Q: A tryptophan sits on a strand at this site, beside a leucine and a valine, with arginines scattered around the patch. The target is a bacterial nuclear transport factor 2 family protein.

Target sequence: MPAGSTEGAVIDRLFIGLEHGDVGAAVACLTDAATIWHSFDRVVHDVDSIRADWERLVAGSSLRRVTDVRRAPIPTGFVQQHLMTVHTRTGARLAWPACIVVRIEDGRIARLDEYLDRAGHFIPVEDSRTTPGLEPIDRSARTDGAAPDPIPR

Starting minibinder, 94 residues: MERFEELLEELKRRVRESRGEGRRELLEEIIEVLEEVIENVPDEADDLRDYLNEIKEVLKERRDDLSESELRYIKFRLEMAFGYALEIIERRRR

Folding the sequences together gives this model.
């Protein structure tokens, strides 16, 4: 199976669905037996569970946005880093950097592991330009064609 | 509805006071206010009531051993619930 733009297109459709508040469109990107896991809870979610969580996310927020997307293929799918931004209906503005590891089966998401930066629970406010914590963490030497270093320390 | 709104504001305030350490006494106060919020959720908002109950049960189960990461996630879930509750309140004002 090619690990190209087609696989990235499915995660893009998922997040566009959530950004538009269309949970059904987001769920359609998952295989029937898909599972989703987050680094901050100890539960593996099935499709029904994640549907409920996404419905709550949409109900409680006025904006959902994924930006700063960087994606690298892996044999089973891809890894994606991004900034997830959520504005709550009460006026809070939440943002956190995230990294997801996505497994693709038959053009749909079969597994998604989400790792969140713990510091990213804090909100960029109007003075966020003085708090640069949302910059990309670095350039990876592994992706520029040079011989890769051993596992980072 | 006015009681529900007052309780929501009280819950929001107490959640902000629980920063950092997950102090047991403050968490118990949050649970008590959360229980009152749940009792005052409008009848048509079963989804909100269910969600708040889920959050309450996690908090009660984990309060003796709540990590910073778990607390941040609970606060995020509460922020979603506050947003949903505001939508319900605005809908009923008509």
């Amino acid at each position: 199976m090619p690990a190209g733009s087609t696989e990235g297109a499915v995660i893009d459709r998922l997040f566009i669905g959530l950004e538009h508040g269309d949970v059904g469109a987001a769920v359609a990107c998952l295989t029937d037996a898909a599972t989703i896991w987050h680094s901050f809870d100890r539960v593996v979610h099935d499709v029904d569970s994640i549907r409920a969580d996404w419905e709550r996310l949409v109900a409680g927020s006025s904006l959902r946005r994924v930006t700063d997307v960087r994606r690298a293929p892996i044999p089973t799918g891809f890894v994606q880093q991004h900034l997830m931004t959520v504005h709550t209906r009460t006026g809070a503005r939440l943002a956190w950097p995230a990294c997801i590891v996505v497994r693709i089966e038959d053009g749909r998401i079969a597994r998604l592991d989400e790792y969140l930066d713990r510091a990213g629970h804090f909100i960029p406010v109007e003075d966020s330009r003085t708090t640069p914590g949302l910059e990309p963490i670095d350039r990876s030497a592994r992706t520029d064609g040079a011989a890769p270093d051993p596992i980072p320390r | 509805m006015e009681r529900f709104e007052e309780l929501l504001e009280e819950l929001k305030r107490r959640v902000r006071e629980s920063r950092g350490e997950g102090r047991r006494e403050l968490l118990e106060e949050i649970i008590e206010v959360l229980e009152e919020v749940i009792e005052n959720v409008p009848d048509e908002a079963d989804d909100l009531r269910d969600y708040l109950n889920e959050i309450k049960e996690v908090l009660k189960e984990r309060r003796d051993d709540l990590s910073e990461s778990e607390l941040r996630y609970i606060k995020f879930r509460l922020e979603m619930a506050f947003g949903y509750a505001l939508e319900i309140i605005e809908r009923r004002r008509r």

How do they meet?

A: Structures and binding outcomes alike are predictions from modelled interfaces, not measurements. The binder uses its third and fourth helices. Its F76 rests on that tryptophan, target W96, while its Y51 and E54 face target R56.

Q: True or false: E54->D with E79->R would boost the binder's affinity.

A: False; predicted affinity falls sharply. Binder E54 forms a salt bridge with target R56, while binder E79 only grazes target G60, T88 and T90. Aspartate shortens the bridging side chain and arginine adds positive charge near an arginine-rich site. Either could hurt, and the variant has no reliable placement.

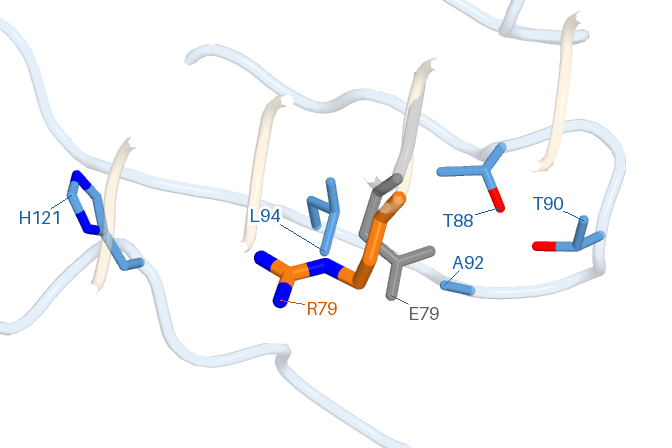
E79->R near target T88, T90 and L94, with the variant overlaid on the earlier pose, the old side chain gray, the new one orange and target residues blue. The close-ups each come from a single predicted structure, whose polar contacts are dashed; the text follows the consensus of the predictions, so the two can differ.

Q: Does the E79->Y variant hold on more tightly?

A: Seemingly not; its predicted grip loosens. A bulky ring replaces a fourth-helix acid at the interface's edge, and the pose becomes uncertain. The glutamate's faint contacts do not explain the loss.

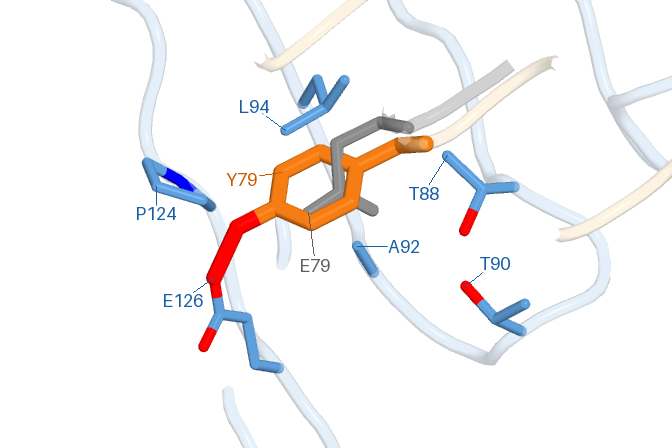
E79->Y beside target T88, T90, A92 and L94.

Q: Would E54->R with Y84->F be a step backward?

A: Yes, predicted binding worsens greatly, with no dependable pose. Arginine at 54 would repel its former partner, target R56. Binder Y84, which lies against target A59 from the fourth helix, loses only its hydroxyl. Charge reversal seems the likelier cause, but the edits are not separated.

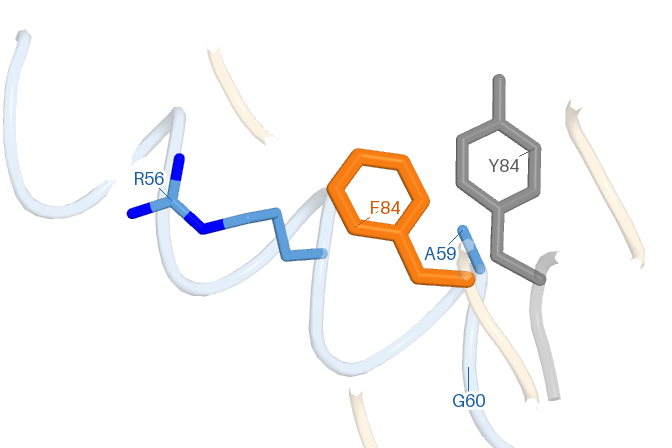
Y84->F near target R56, A59 and G60.

Q: True or false: the Y51->A variant would outperform the working design.

A: False, it is predicted to underperform badly. The tyrosine ring lies against target R56, and alanine leaves only a methyl group. The docking becomes doubtful, suggesting that this broad surface helps seat the third helix.

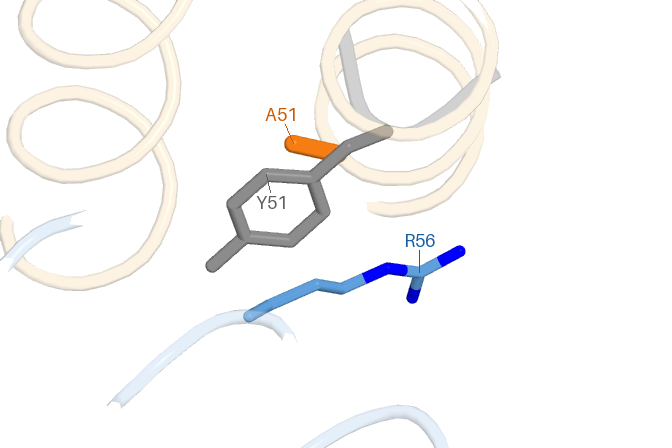
Y51->A near target R56, with the variant overlaid on the earlier pose.

Q: Does F76->W improve complementarity at the interface?

A: No, modelled binding is much worse. Binder F76 nestles against target L94 and W96. Tryptophan is also aromatic, but no clear arrangement emerges, perhaps because its double ring is too large here.

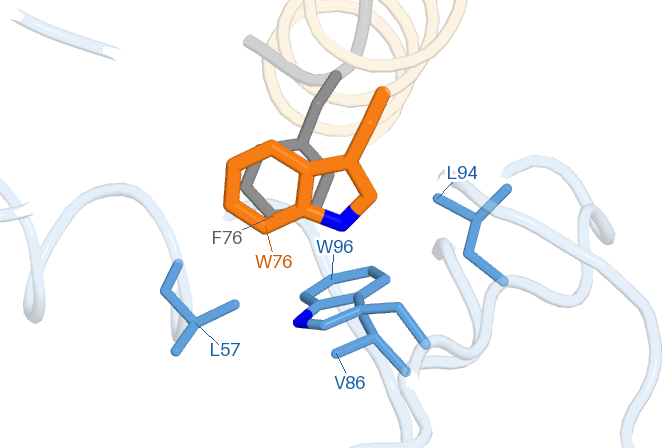
F76->W among target L57, V86, L94 and W96.

Q: True or false: F76->Y with L86->I would raise affinity.

A: False; expected affinity drops steeply, and the placement is unreliable. Tyrosine brings a hydroxyl toward the greasy L94 and W96 patch, where it may lack a partner. Binder L86 only brushes target R89 and T90, but beta-branched isoleucine suits a helix less well and could share the blame.

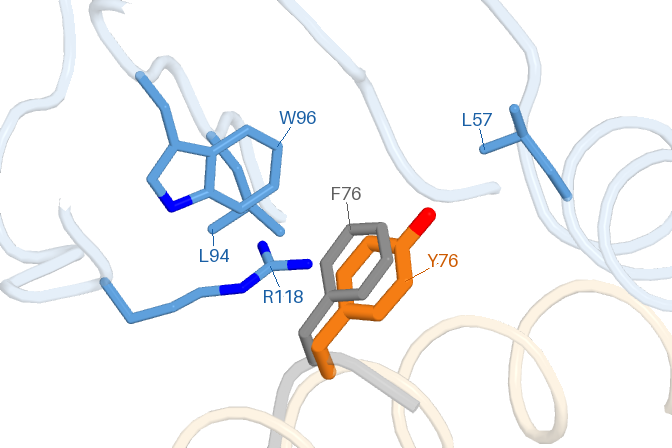
F76->Y near target L57, L94, W96 and R118.

Q: Does the M80->N variant grip the target more tightly?

A: Seemingly not; its predicted grip is far looser. From the fourth helix, M80 fits against target L57, G60 and T88. Short, polar asparagine probably cannot replace that flexible, nonpolar reach, and the pose is left unresolved.

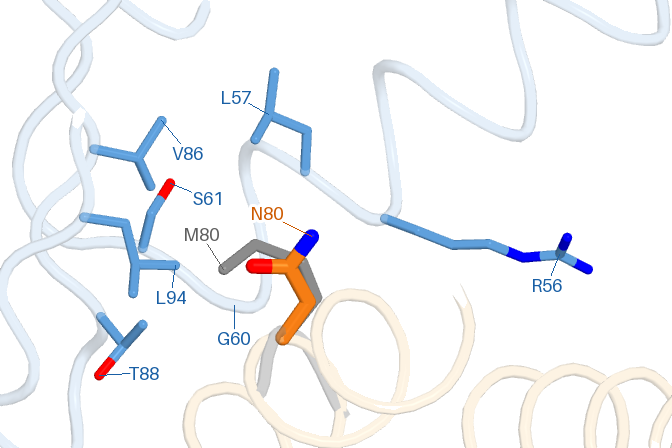
M80->N near target L57, G60 and T88, with the variant overlaid on the earlier pose.

Q: Would E79->D with M80->F set the binder back?

A: Yes, by a large predicted margin, with no trustworthy docking. Aspartate keeps the charge at 79 but shortens it. Phenylalanine keeps 80 nonpolar, though a rigid ring may fit poorly against the target helix at G60. Neither edit is isolated.

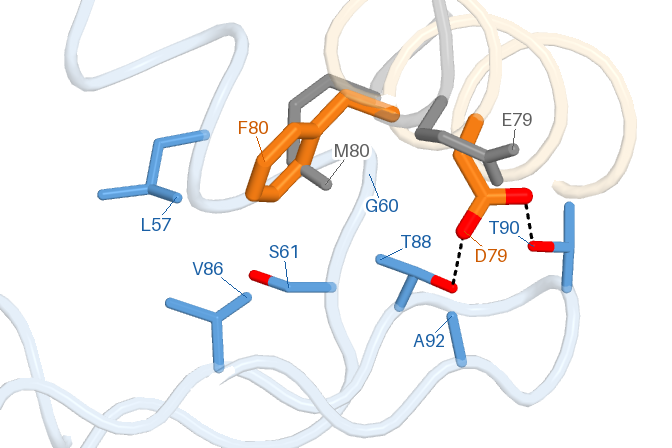
M80->F and E79->D near target L57, G60, T88 and T90.

Q: True or false: M80->S with E87->H would beat the working design.

A: False, it is predicted to fall far behind, its position uncertain. Serine removes most of methionine's packing surface. Farther along that helix, binder E87 forms a salt bridge with target R89, which a mostly neutral histidine is unlikely to preserve.

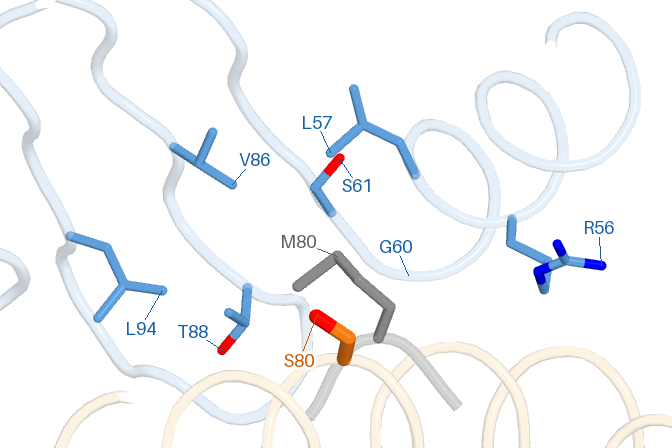
M80->S near target L57, G60 and T88.

Q: Does E54->A make for a better fit?

A: No, computed binding worsens greatly and no settled pose remains. This edit alone removes the acid that pairs with target R56, so that salt bridge appears important.

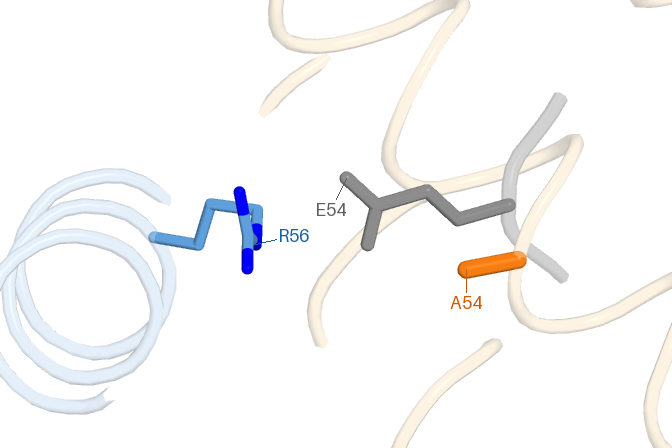
E54->A near target R56.

Q: True or false: V41->P with E87->D would boost affinity.

A: False; predicted affinity goes down, and the docking is unclear. Binder V41 sits in a loop without lasting target contact, though proline could reshape that loop. Aspartate at 87 stays acidic but may reach target R89 less easily.

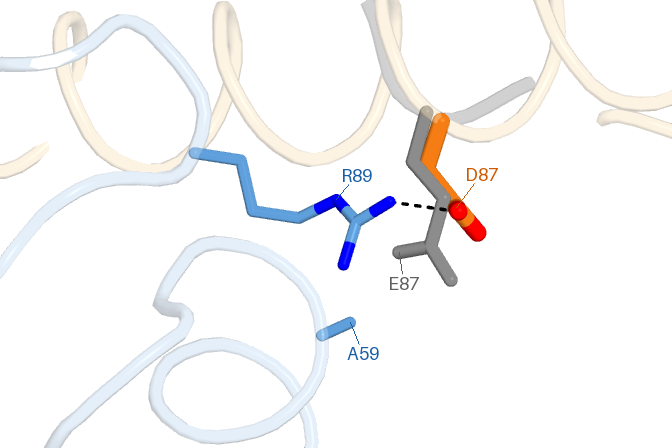
E87->D near target A59 and R89.

Q: Does the variant with E54->Q and E79->S hold on better?

A: Seemingly not; its modelled grip loosens greatly, without a convincing pose. Glutamine keeps glutamate's length but cannot form the salt bridge to target R56. Serine removes another acid near target T88 and T90, so the loss cannot be assigned to 54 alone.

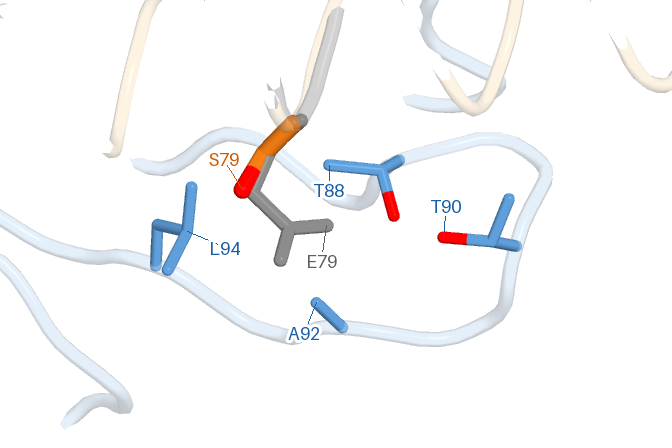
E79->S near target T88, T90, A92 and L94.

Q: Would Y51->E with M80->F be a step backward?

A: Yes, a large one in the predictions, leaving the placement in doubt. Glutamate could attract target R56, but gives up the ring that covers it. Phenylalanine again replaces the methionine against target L57, G60 and T88, and may be costly itself.

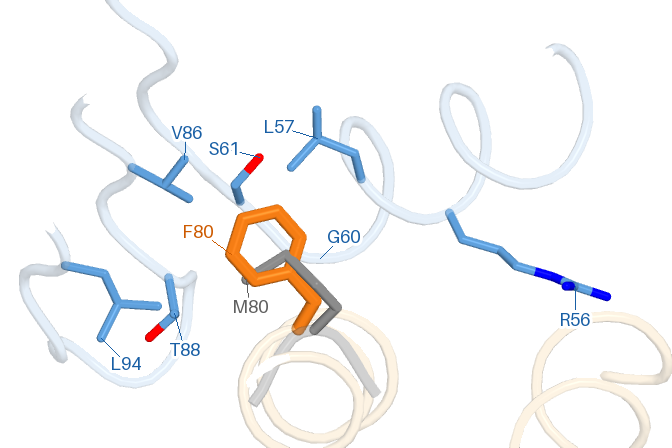
M80->F near target L57, G60 and T88, with the variant overlaid on the earlier pose.

Q: True or false: Y51->W with D65->Y would outperform the working design.

A: True, it is predicted to outperform it by far. Binder W51 keeps the contact with target R56 and also reaches A59. The pose shifts, bringing binder F76 against target L57 and V86, and binder M80 against target S61. Position 65, in a loop, has no lasting target contact before or after. The broader ring is a plausible cause, though neither edit is tested alone. Both carry forward into the working design.

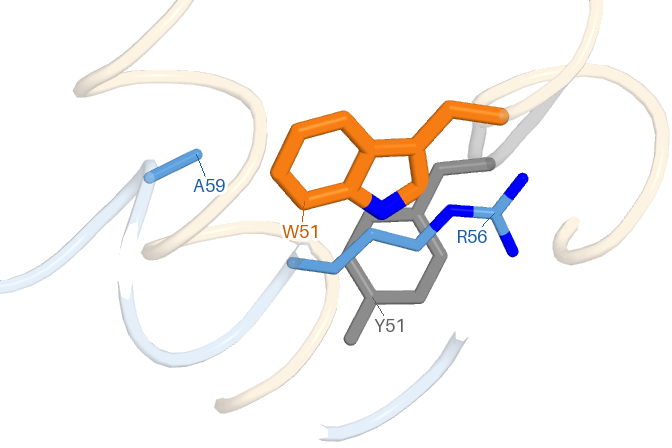
Y51->W against target R56 and A59.

Q: Does E54->Y with R72->E improve complementarity?

A: No, predicted binding is much worse, and the pose is indeterminate. Tyrosine forfeits the salt bridge to target R56. Binder R72, early in the fourth helix, lies against target R118, where an acid would seem suitable. Given E54->A, position 54 is the stronger suspect.

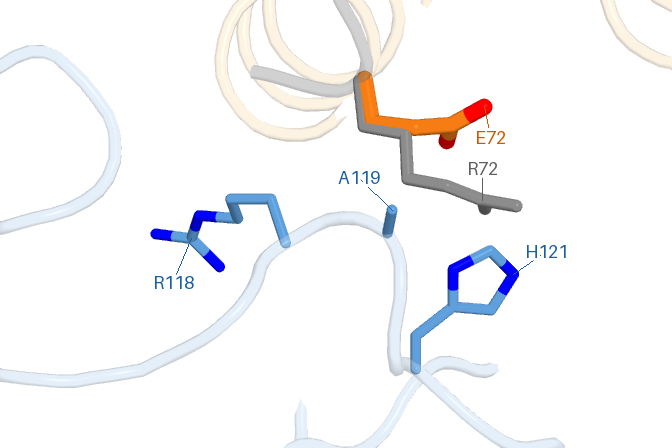
R72->E near target R118, A119 and H121.

Q: True or false: R72->E alone would increase affinity.

A: True, predicted affinity goes up, and the edit is kept. Binder E72 still lies against target R118 and adds A119. Binder E68 also gains contact with target A119, binder S69 hydrogen-bonds to the R118 backbone, and binder E79 settles against target T88. Relief of repulsion between arginines is a likely reason, although no salt bridge appears at 72. This also points to E54->Y as the source of the previous loss.

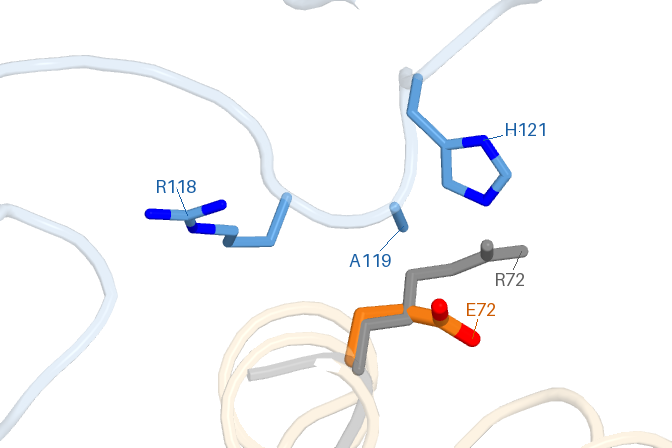
R72->E beside target R118, A119 and H121.

Q: Which design comes out best?

A: The one carrying Y51->W, D65->Y and R72->E, predicted to bind far better than the start, with a confidently modelled interface.

Final sequence: MERFEELLEELKRRVRESRGEGRRELLEEIIEVLEEVIENVPDEADDLRDWLNEIKEVLKERRDYLSESELEYIKFRLEMAFGYALEIIERRRR

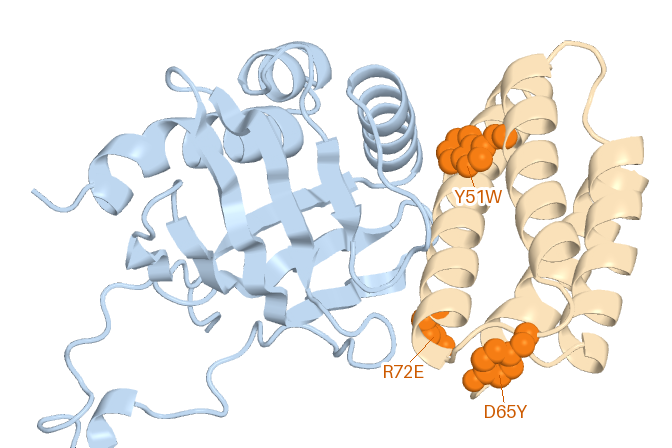
The final complex, with the target pale blue, the binder pale orange and side chains that differ from the start as orange spheres.

Q: What does this target want from a binder?

A: The predictions favor a nonpolar center, with binder F76 on target L57, V86, L94 and W96, and flexible binder M80 against target L57, G60, S61 and T88. At target R56, they favor a broad aromatic at binder 51 and a glutamate at 54.

Around the rim they favor glutamate over arginine at binder 72, beside target R118, and keeping binder E79 by target T88 and T90. Binder E87 pairs with target R89, though it is only ever edited in combination. In the final model, binder E70 and the Y65 backbone engage target R42, binder R62 pairs with target D41, and binder Y73 covers target F40, contacts whose individual worth is untested.

The predictions argue against shrinking 51, removing the acid at 54, enlarging 76, putting a tyrosine at 79, or making 80 short and polar.